# Mutating a minibinder against a transketolase C-terminal domain-containing protein

The target was a transketolase C-terminal domain-containing protein from a Treponema endosymbiont of Eucomonympha sp.

Target sequence: MYHESHPFSVGKSIEIKPCRDIAIFSMGSILPEVVSAALKLQERHINARVINVHTLKPIDKEAVIKAASETRILFSVEEHTVFGGLGGIIAEILAETGAGVKLKRIGLPDSFAAGYGSVQDVRRMNCLDSDSIFTVIYKSIEGEI

Starting minibinder sequence: SNLDRFERVLVRFMIKEALYYAREFRERGISPDSEEGRRKLREFNEIMEGFLELIRRHRAENQ

Co-folded model of the target and the binder:
């Protein structure tokens, strides 16, 4: 996103390297936390494309398919349970198109958001602050190798 | 400088979101006083407040 770095081309003489380029789909007012996490990932030499999803109906299906073709792992971030929201719709698209990309969904636990206080306090308590988002993504990338 | 690299990236996202919402209102003819208009303005304001809070925290950390 910020630096449109050229991804490695998968061509005829393929040098297969662990892909560290990822795509992060964000929906709602969590976007600033996601962008902050992406900046922290860039400091670790992981280029993260951030795509803000403004509507689920219709969702930008082409953006999901393009990201799936250009990266090895997709993330979704939402202030909602991952079931039936942004992550769910992305998972359905990936399943219907047969894309072989991993999806890691980041959101609220199914039982509700925990805690009191400012928006930032509630996000921290539910691991949706930028540091928590970064940590989950970074660990997921390490597990992918 | 007045804005470092971290802050410039955040401001760029703020501008992109502002242009998106302005286009939505213009192209779809949404009244700011309608239910949809008020909801979209709330979403926009929440996003902008989030970016501004990140900028404030970044400046405090860098003193």
């Amino acid at each position: 996103m910020y630096h449109e770095s050229h991804p490695f081309s998968v061509g005829k003489s393929i040098e297969i390297k662990p892909c560290r380029d990822i795509a992060i789909f964000s929906m709602g007012s969590i976007l600033p936390e996601v962008v902050s996490a992406a900046l922290k990932l860039q400091e670790r030499h992981i280029n993260a494309r951030v795509i803000n999803v403004h509507t689920l109906k219709p969702i930008d299906k082409e953006a999901v398919i393009k990201a799936a073709s250009e990266t090895r792992i997709l993330f979704s971030v939402e202030e909602h349970t991952v079931f039936g929201g942004l992550g769910g719709i992305i998972a359905e698209i990936l399943a219907e198109t047969g894309a072989g990309v991993k999806l890691k969904r980041i959101g609220l636990p199914d039982s509700f958001a925990a805690g009191y206080g400012s928006v930032q306090d509630v996000r921290r308590m539910n691991c949706l602050d930028s540091d928590s988002i970064f940590t989950v993504i970074y660990k997921s990338i390490e597990g992918e190798i | 400088s007045n804005l470092d690299r971290f802050e410039r990236v955040l401001v760029r996202f703020m501008i992109k979101e502002a242009l998106y919402y302005a286009r939505e209102f213009r192209e779809r003819g949404i009244s700011p006083d309608s239910e949809e208009g008020r909801r979209k303005l709330r979403e926009f304001n929440e996003i902008m407040e989030g970016f501004l809070e990140l900028i404030r925290r970044h400046r405090a950390e860098n003193q």

All structures and effects on binding described here were predicted by computation, and none was measured.

## Phenylalanine 13 to aspartate

Mutating phenylalanine 13 to aspartate, in the binder's first helix, gave a variant that ranked worse than the starting design. The ring had rested against the target's Tyr2, Val35 and Val50. With aspartate, the binder shifted, and the new side chain met target Ile16 and formed a salt bridge with target Lys17. That pairing apparently did not repay the cost of bringing a charge to a largely nonpolar surface.

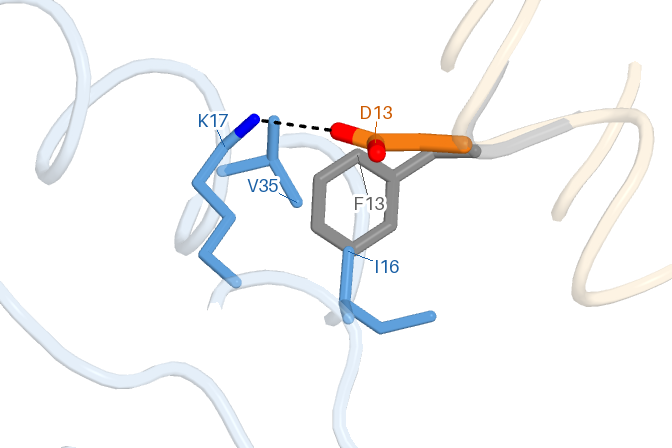
Phenylalanine 13 to aspartate near target Ile16, Lys17 and Val35, with the old binder laid onto the new pose, the old side chain gray, the new one orange and target residues blue. Throughout, dashed lines are the polar contacts of just the one model drawn; the description keeps to bonds found in a majority of the models.

## Tyrosine 21 to arginine

Changing tyrosine 21 to arginine left predicted affinity about where it had started. The tyrosine, farther along the first helix, had leaned on target His54, which the arginine only grazed. On the binder's second helix, Ile47 gained contact with target Pro32, while Glu46 drew away from target Ser29. An aromatic ring at position 21 seemed dispensable.

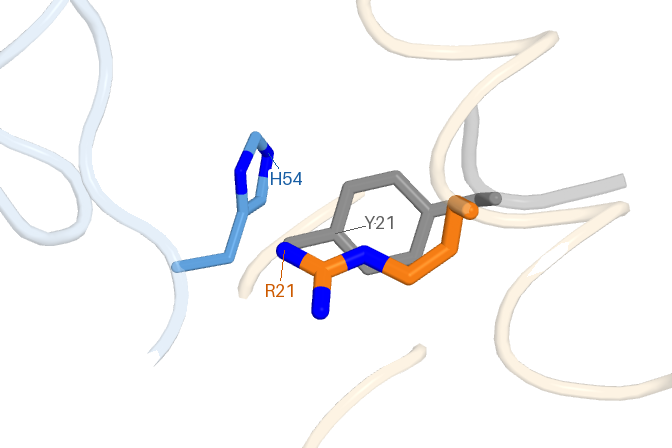
Tyrosine 21 to arginine beside the target's His54.

## Phenylalanine 13 to glycine

The variant taking phenylalanine 13 to glycine ranked about level with the starting design. The ring's contacts with target Tyr2, Val35 and Val50 disappeared, and glycine only brushed target Ile16. As the binder resettled, its Lys16 lay against target Ile14 and hydrogen-bonded to the backbone of target Glu15, while its Glu17 reached target Ile16. These gains may have offset the missing ring, suggesting that aspartate had suffered from more than its small size.

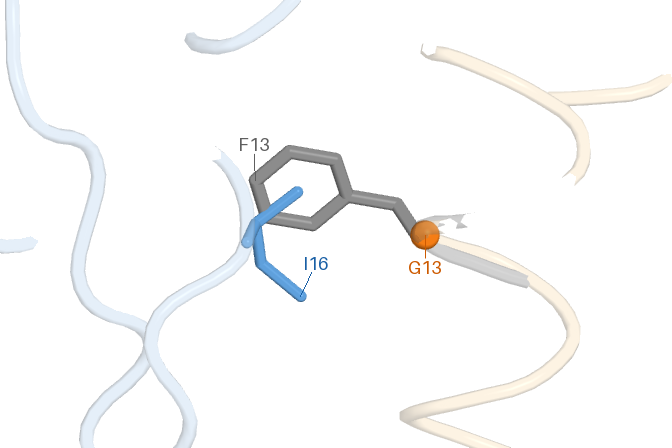
Phenylalanine 13 to glycine near target Ile16, with the old binder superimposed on the new pose.

## Phenylalanine 51 to tryptophan

On mutation of phenylalanine 51 to tryptophan, in the second helix, predicted affinity fell far below that of the starting design. Both side chains covered the target's hydrophobic patch of Leu31, Pro32 and Val35, but with the larger indole the binder moved. Its Phe13, Tyr21 and Glu46 lost their packing against target Val50, His54 and Ser29, respectively, although its Arg57 gained a salt bridge to target Glu33. The indole probably fitted the patch only by unsettling the surrounding interface.

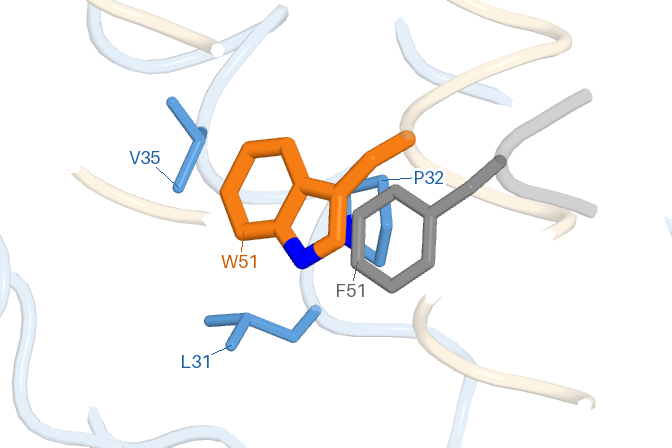
Phenylalanine 51 to tryptophan against target Leu31, Pro32 and Val35.

## Phenylalanine 51 to valine

Shrinking phenylalanine 51 to valine was predicted to diminish binding greatly relative to the starting design. Where the ring had spanned target Leu31, Pro32 and Val35, valine scarcely reached Pro32. In the altered pose, binder Ile47 met target Gly28, but binder Phe13 left target Val35 and Val50, and binder Glu17 left target Leu31. Hydrophobicity alone appeared insufficient without the ring's reach and flat face.

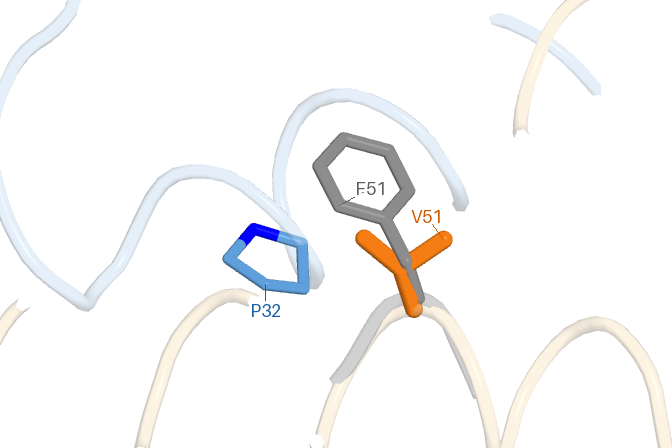
Phenylalanine 51 to valine near target Pro32, with the old binder overlaid on the new pose.

## Glutamate 46 to histidine

Switching glutamate 46 to histidine made no clear difference to the ranking. This second-helix glutamate had sat against target Ser29, whereas histidine made only glancing contact with it, and the binder shifted. Neither the negative charge nor that contact seemed to contribute much.

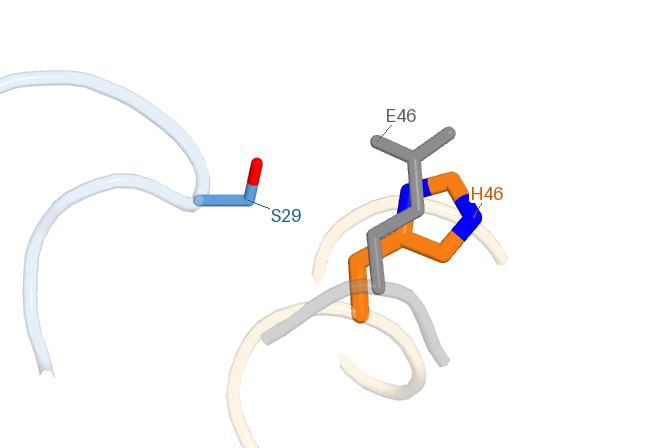
Glutamate 46 to histidine next to target Ser29.

## Glutamate 17 to alanine

Trimming glutamate 17 to alanine decreased predicted affinity. From the first helix, the glutamate had lain along target Leu31 and hydrogen-bonded to target Asn52 and His54. Alanine, with no polar side-chain atoms, held no lasting contact. The binder moved, bringing its Glu43 onto target Gly28 and its Ile47 onto target Pro32 while taking its Phe13 off target Val50. The lost hydrogen bonds were a likely cause of the decline, and the starting sequence remained the best design so far.

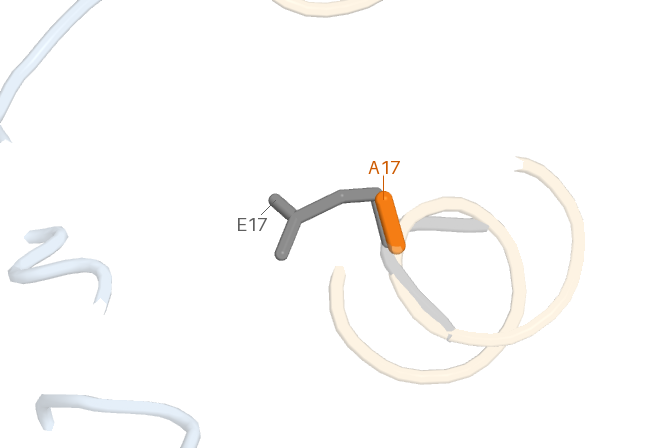
Glutamate 17 to alanine, with the old binder laid onto the new pose and no target residue close enough to draw.

## Leucine 54 to valine

Shortening leucine 54 to valine, in the second helix, was predicted to boost binding. Leucine had contacted target Pro32 and Ser36, and valine kept only Pro32. The gains lay elsewhere: binder Leu10 settled against target Val35 and Leu39, and binder Arg57 formed a salt bridge with target Glu33, though binder Glu46 eased off target Ser29. The smaller side chain may have let the binder sit more snugly along this target helix. The variant became the best design so far.

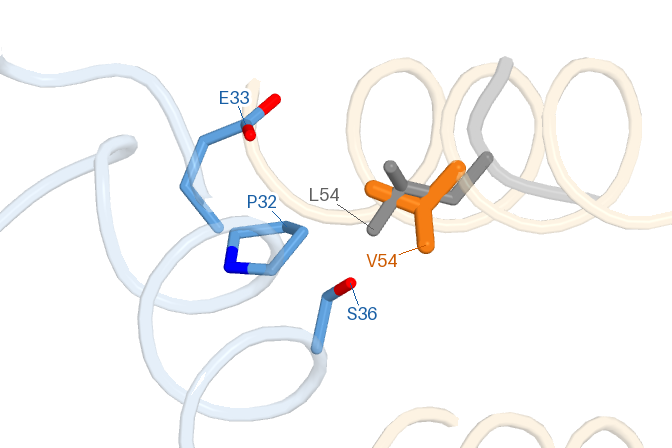
Leucine 54 to valine with target Pro32, Glu33 and Ser36.

## Leucine 10 to valine

With Val54 in place, mutating leucine 10 to valine made predicted affinity rise again. The first-helix leucine had pressed against target Val35 and Leu39, which valine only skimmed. Binder Val54 now reached target Ser36, while binder Tyr21 left target His54. Relief of crowding was one possibility, but the contacts did not clearly explain the gain. This variant, carrying both valines, became the best design so far.

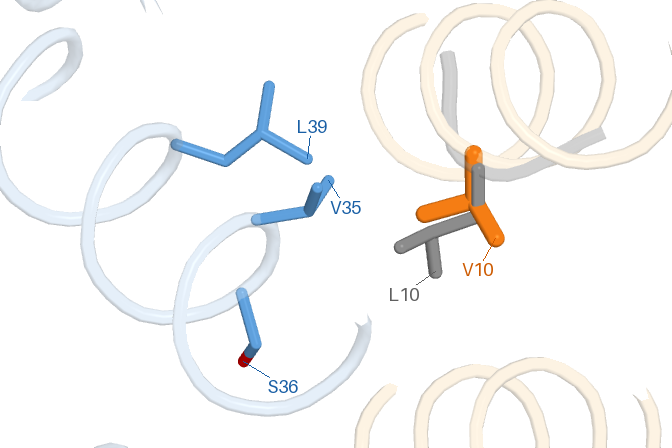
Leucine 10 to valine facing target Val35, Ser36 and Leu39.

## Glutamate 17 to arginine

The variant changing glutamate 17 to arginine ranked far worse than the best design so far. Arginine still hydrogen-bonded to target His54, but lost the bond to target Asn52 and the packing against target Leu31. A carboxylate accepts hydrogen bonds, whereas arginine's longer, positive side chain donates them. Together with the alanine result, this suggested a site suited to an acceptor of glutamate's length.

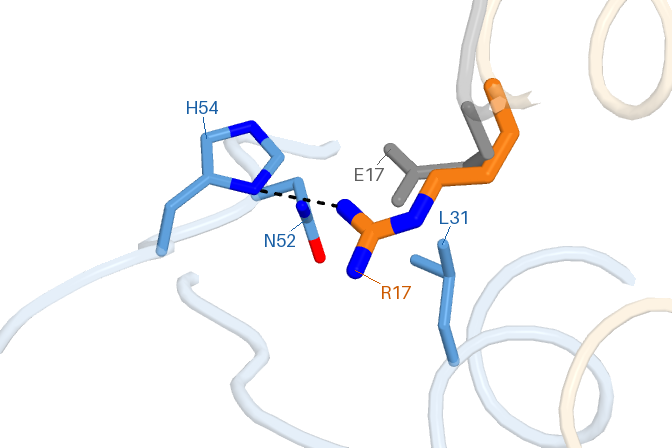
Glutamate 17 to arginine among target Leu31, Asn52 and His54.

## Asparagine 2 to histidine

After mutation of asparagine 2 to histidine, predicted affinity was essentially unchanged. The position lay in a loop at the binder's N terminus, where neither side chain made persistent contact with the target, which probably explained the indifference.

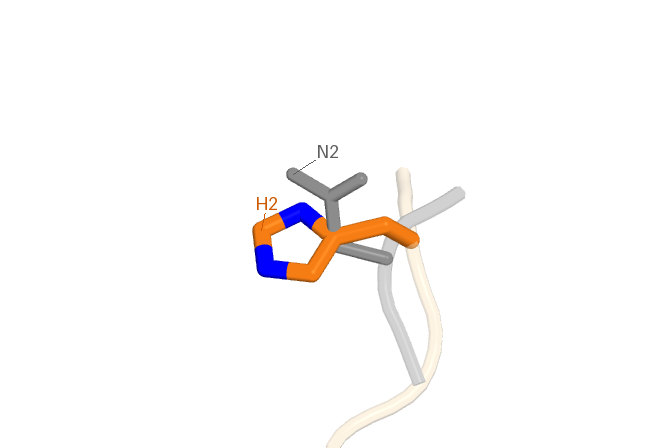
Asparagine 2 to histidine, with no target residue near enough to show.

## Isoleucine 47 to alanine

Cutting isoleucine 47 to alanine was predicted to diminish binding relative to the best design so far. Isoleucine had extended from the second helix to target Ser29, while alanine made only faint contact with target Pro32. The binder shifted, and its Tyr21 returned to target His54. A methyl group was probably too small to fill the space against this target loop.

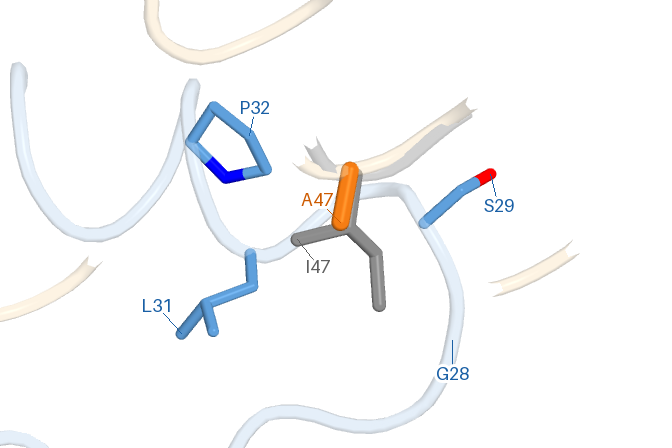
Isoleucine 47 to alanine near target Gly28, Ser29, Leu31 and Pro32.

## Arginine 5 to glutamine

Converting arginine 5 to glutamine, early in the first helix, left the ranking much the same. Arginine had only grazed target Gln42, and glutamine found no stable partner. Binder Ile47 also lost its packing against target Ser29, hinting that the value of position 47 did not rest on that particular contact.

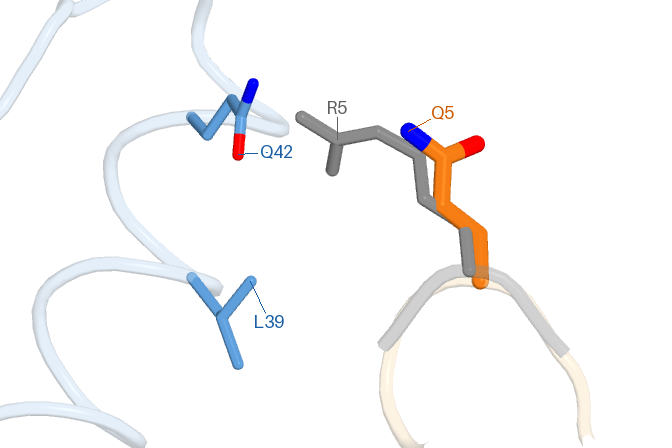
Arginine 5 to glutamine with target Leu39 and Gln42.

## Isoleucine 47 to methionine

With the mutation of isoleucine 47 to methionine, predicted affinity held steady. The longer, flexible side chain kept the contact with target Ser29 and extended to target Leu31 and Pro32. It seemed to fill the space adequately, but touching more of the target brought no advantage, and isoleucine was retained.

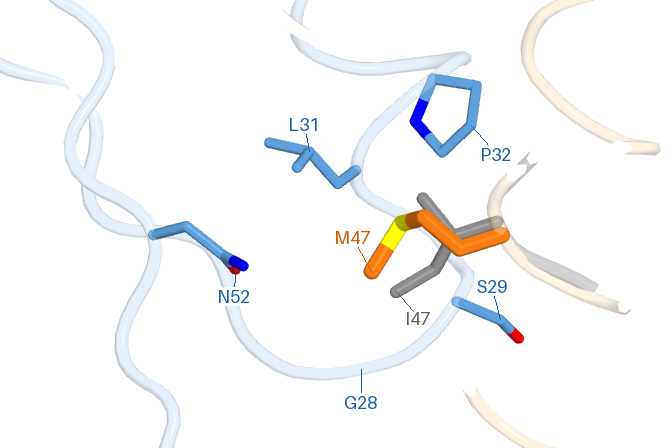
Isoleucine 47 to methionine amid target Gly28, Ser29, Leu31, Pro32 and Asn52.

## Isoleucine 47 to proline

Mutating isoleucine 47 to proline produced a variant that ranked worse than the best design so far. Proline lay against target Pro32 instead of Ser29, and binder Tyr21 regained target His54. Like alanine, proline has little reach, and it also lacks the backbone amide hydrogen used in helical hydrogen bonding. Either shortcoming could have contributed.

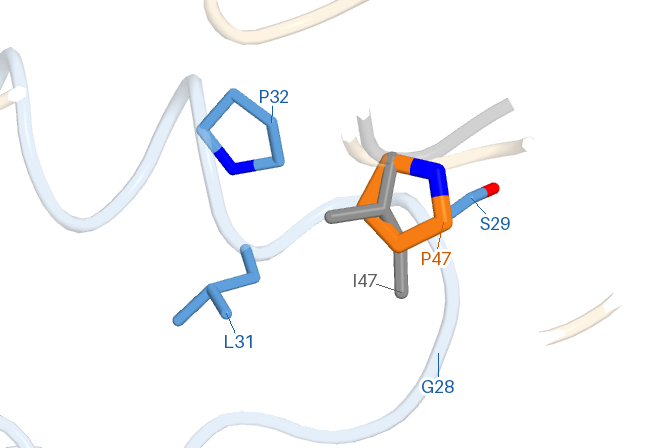
Isoleucine 47 to proline beside target Gly28, Ser29, Leu31 and Pro32.

## Arginine 5 to leucine

Changing arginine 5 to leucine had no appreciable effect on predicted affinity. The arginine's light touch on target Gln42 disappeared, and leucine made no consistent contact in its place. With charged, neutral polar and hydrophobic residues ranking alike, the position appeared peripheral.

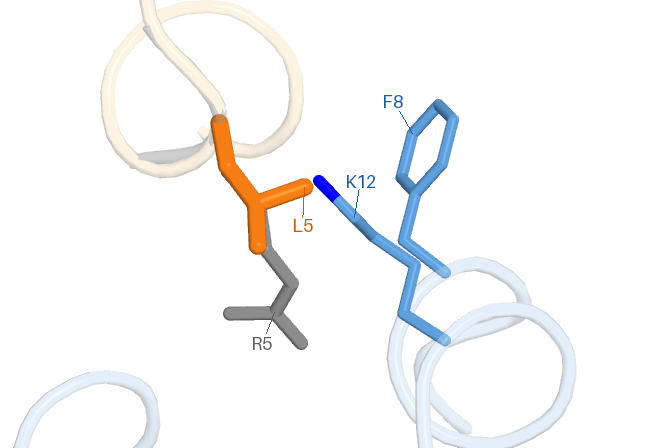
Arginine 5 to leucine with target Phe8 and Lys12, the old binder superimposed on the new pose.

## Glutamate 46 to aspartate

The variant shortening glutamate 46 to aspartate ranked alongside the best design so far. In this background the glutamate was already only marginally in contact with target Ser29, and aspartate behaved likewise. As with histidine earlier, little seemed to depend on this side chain.

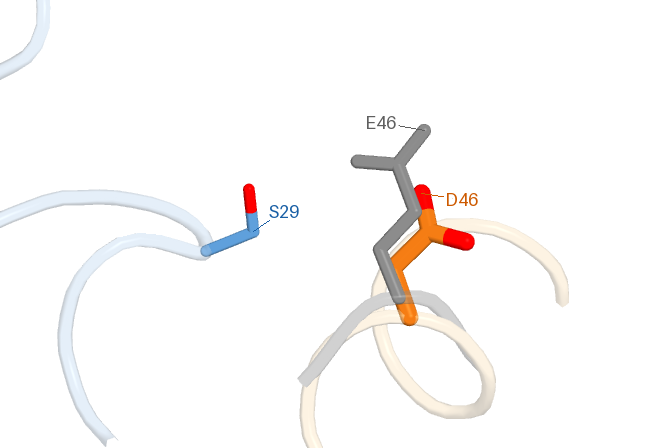
Glutamate 46 to aspartate near target Ser29.

## Phenylalanine 51 to leucine

On changing phenylalanine 51 to leucine, predicted affinity fell sharply. Leucine kept the contacts with target Pro32 and Val35 but missed target Leu31. The binder moved, and although its Glu46 settled onto target Ser29, its Phe6 left target Ser36 and its Arg57 lost the salt bridge to target Glu33. Even a sizeable aliphatic side chain apparently could not seat the binder as the phenyl ring had.

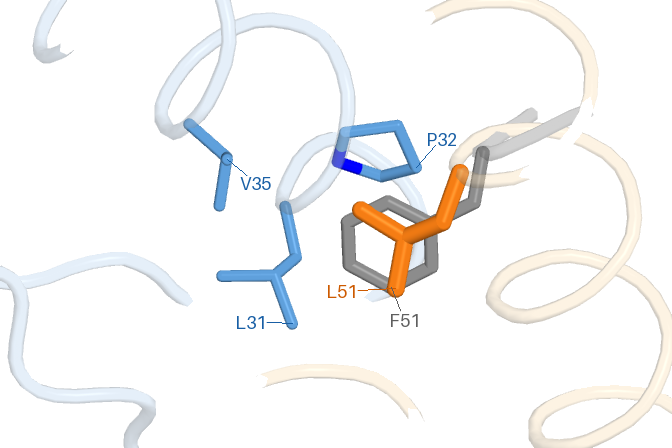
Phenylalanine 51 to leucine with target Leu31, Pro32 and Val35.

## Phenylalanine 51 to tryptophan, alongside Val10 and Val54

Mutating phenylalanine 51 to tryptophan in the binder carrying both valines gave a variant that ranked far worse than the best design so far. The indole again covered the same target residues as phenylalanine, Leu31, Pro32 and Val35, and again the pose changed. Binder Phe13 traded target Val50 for Ile16, binder Tyr20 met target Phe8, and binder Glu17 lost its hydrogen bond to target His54. In both backgrounds, the extra bulk seemed to disturb contacts made by the binder's other helix.

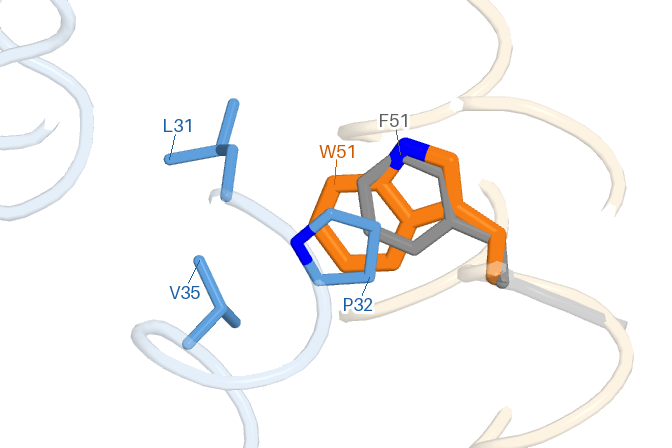
Phenylalanine 51 to tryptophan at target Leu31, Pro32 and Val35, with the old binder overlaid on the new pose.

## The final design: leucine 10 to valine and leucine 54 to valine

The best design overall carried just these two mutations. It ranked far better than the starting design, and its interface was predicted with confidence.

Final sequence: SNLDRFERVVVRFMIKEALYYAREFRERGISPDSEEGRRKLREFNEIMEGFLEVIRRHRAENQ

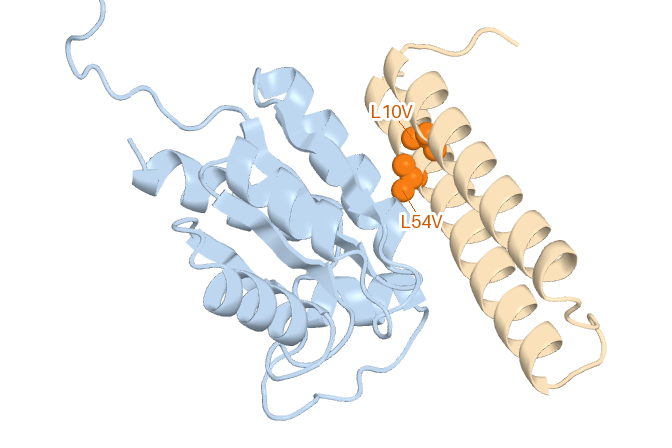
The whole final complex, with the target pale blue, the binder pale orange and the mutated side chains, Val10 and Val54, as orange spheres.

## What this target wants from a binder

The predictions favored phenylalanine at binder position 51, spanning target Leu31, Pro32 and Val35. Valine, leucine and tryptophan all ranked far worse, pointing to a need for the ring's particular size and shape. They also favored glutamate at binder position 17, hydrogen-bonded to target Asn52 and His54, over alanine and especially arginine. At binder position 47, a substantial nonpolar side chain, isoleucine or methionine, was preferred to alanine or proline.

At binder positions 10 and 54, facing the target helix that runs from Leu31 past Leu39, the predictions favored valine over the bulkier leucine. The rest of the modelled interface placed binder Phe6 against target Ser36 and Leu39, binder Val9 against target Leu39, binder Tyr20 against target His54, and binder Arg57 in a salt bridge with target Glu33. None of these was mutated, so their individual contributions remained unknown.

Binder Phe13 covered target Val35 and Val50, though in the starting background glycine was tolerated there and aspartate was disfavored. Binder positions 2, 5, 21 and 46 were indifferent to the mutations tried. Above all, the predictions argued against resizing the ring at position 51 or reversing the charge at position 17.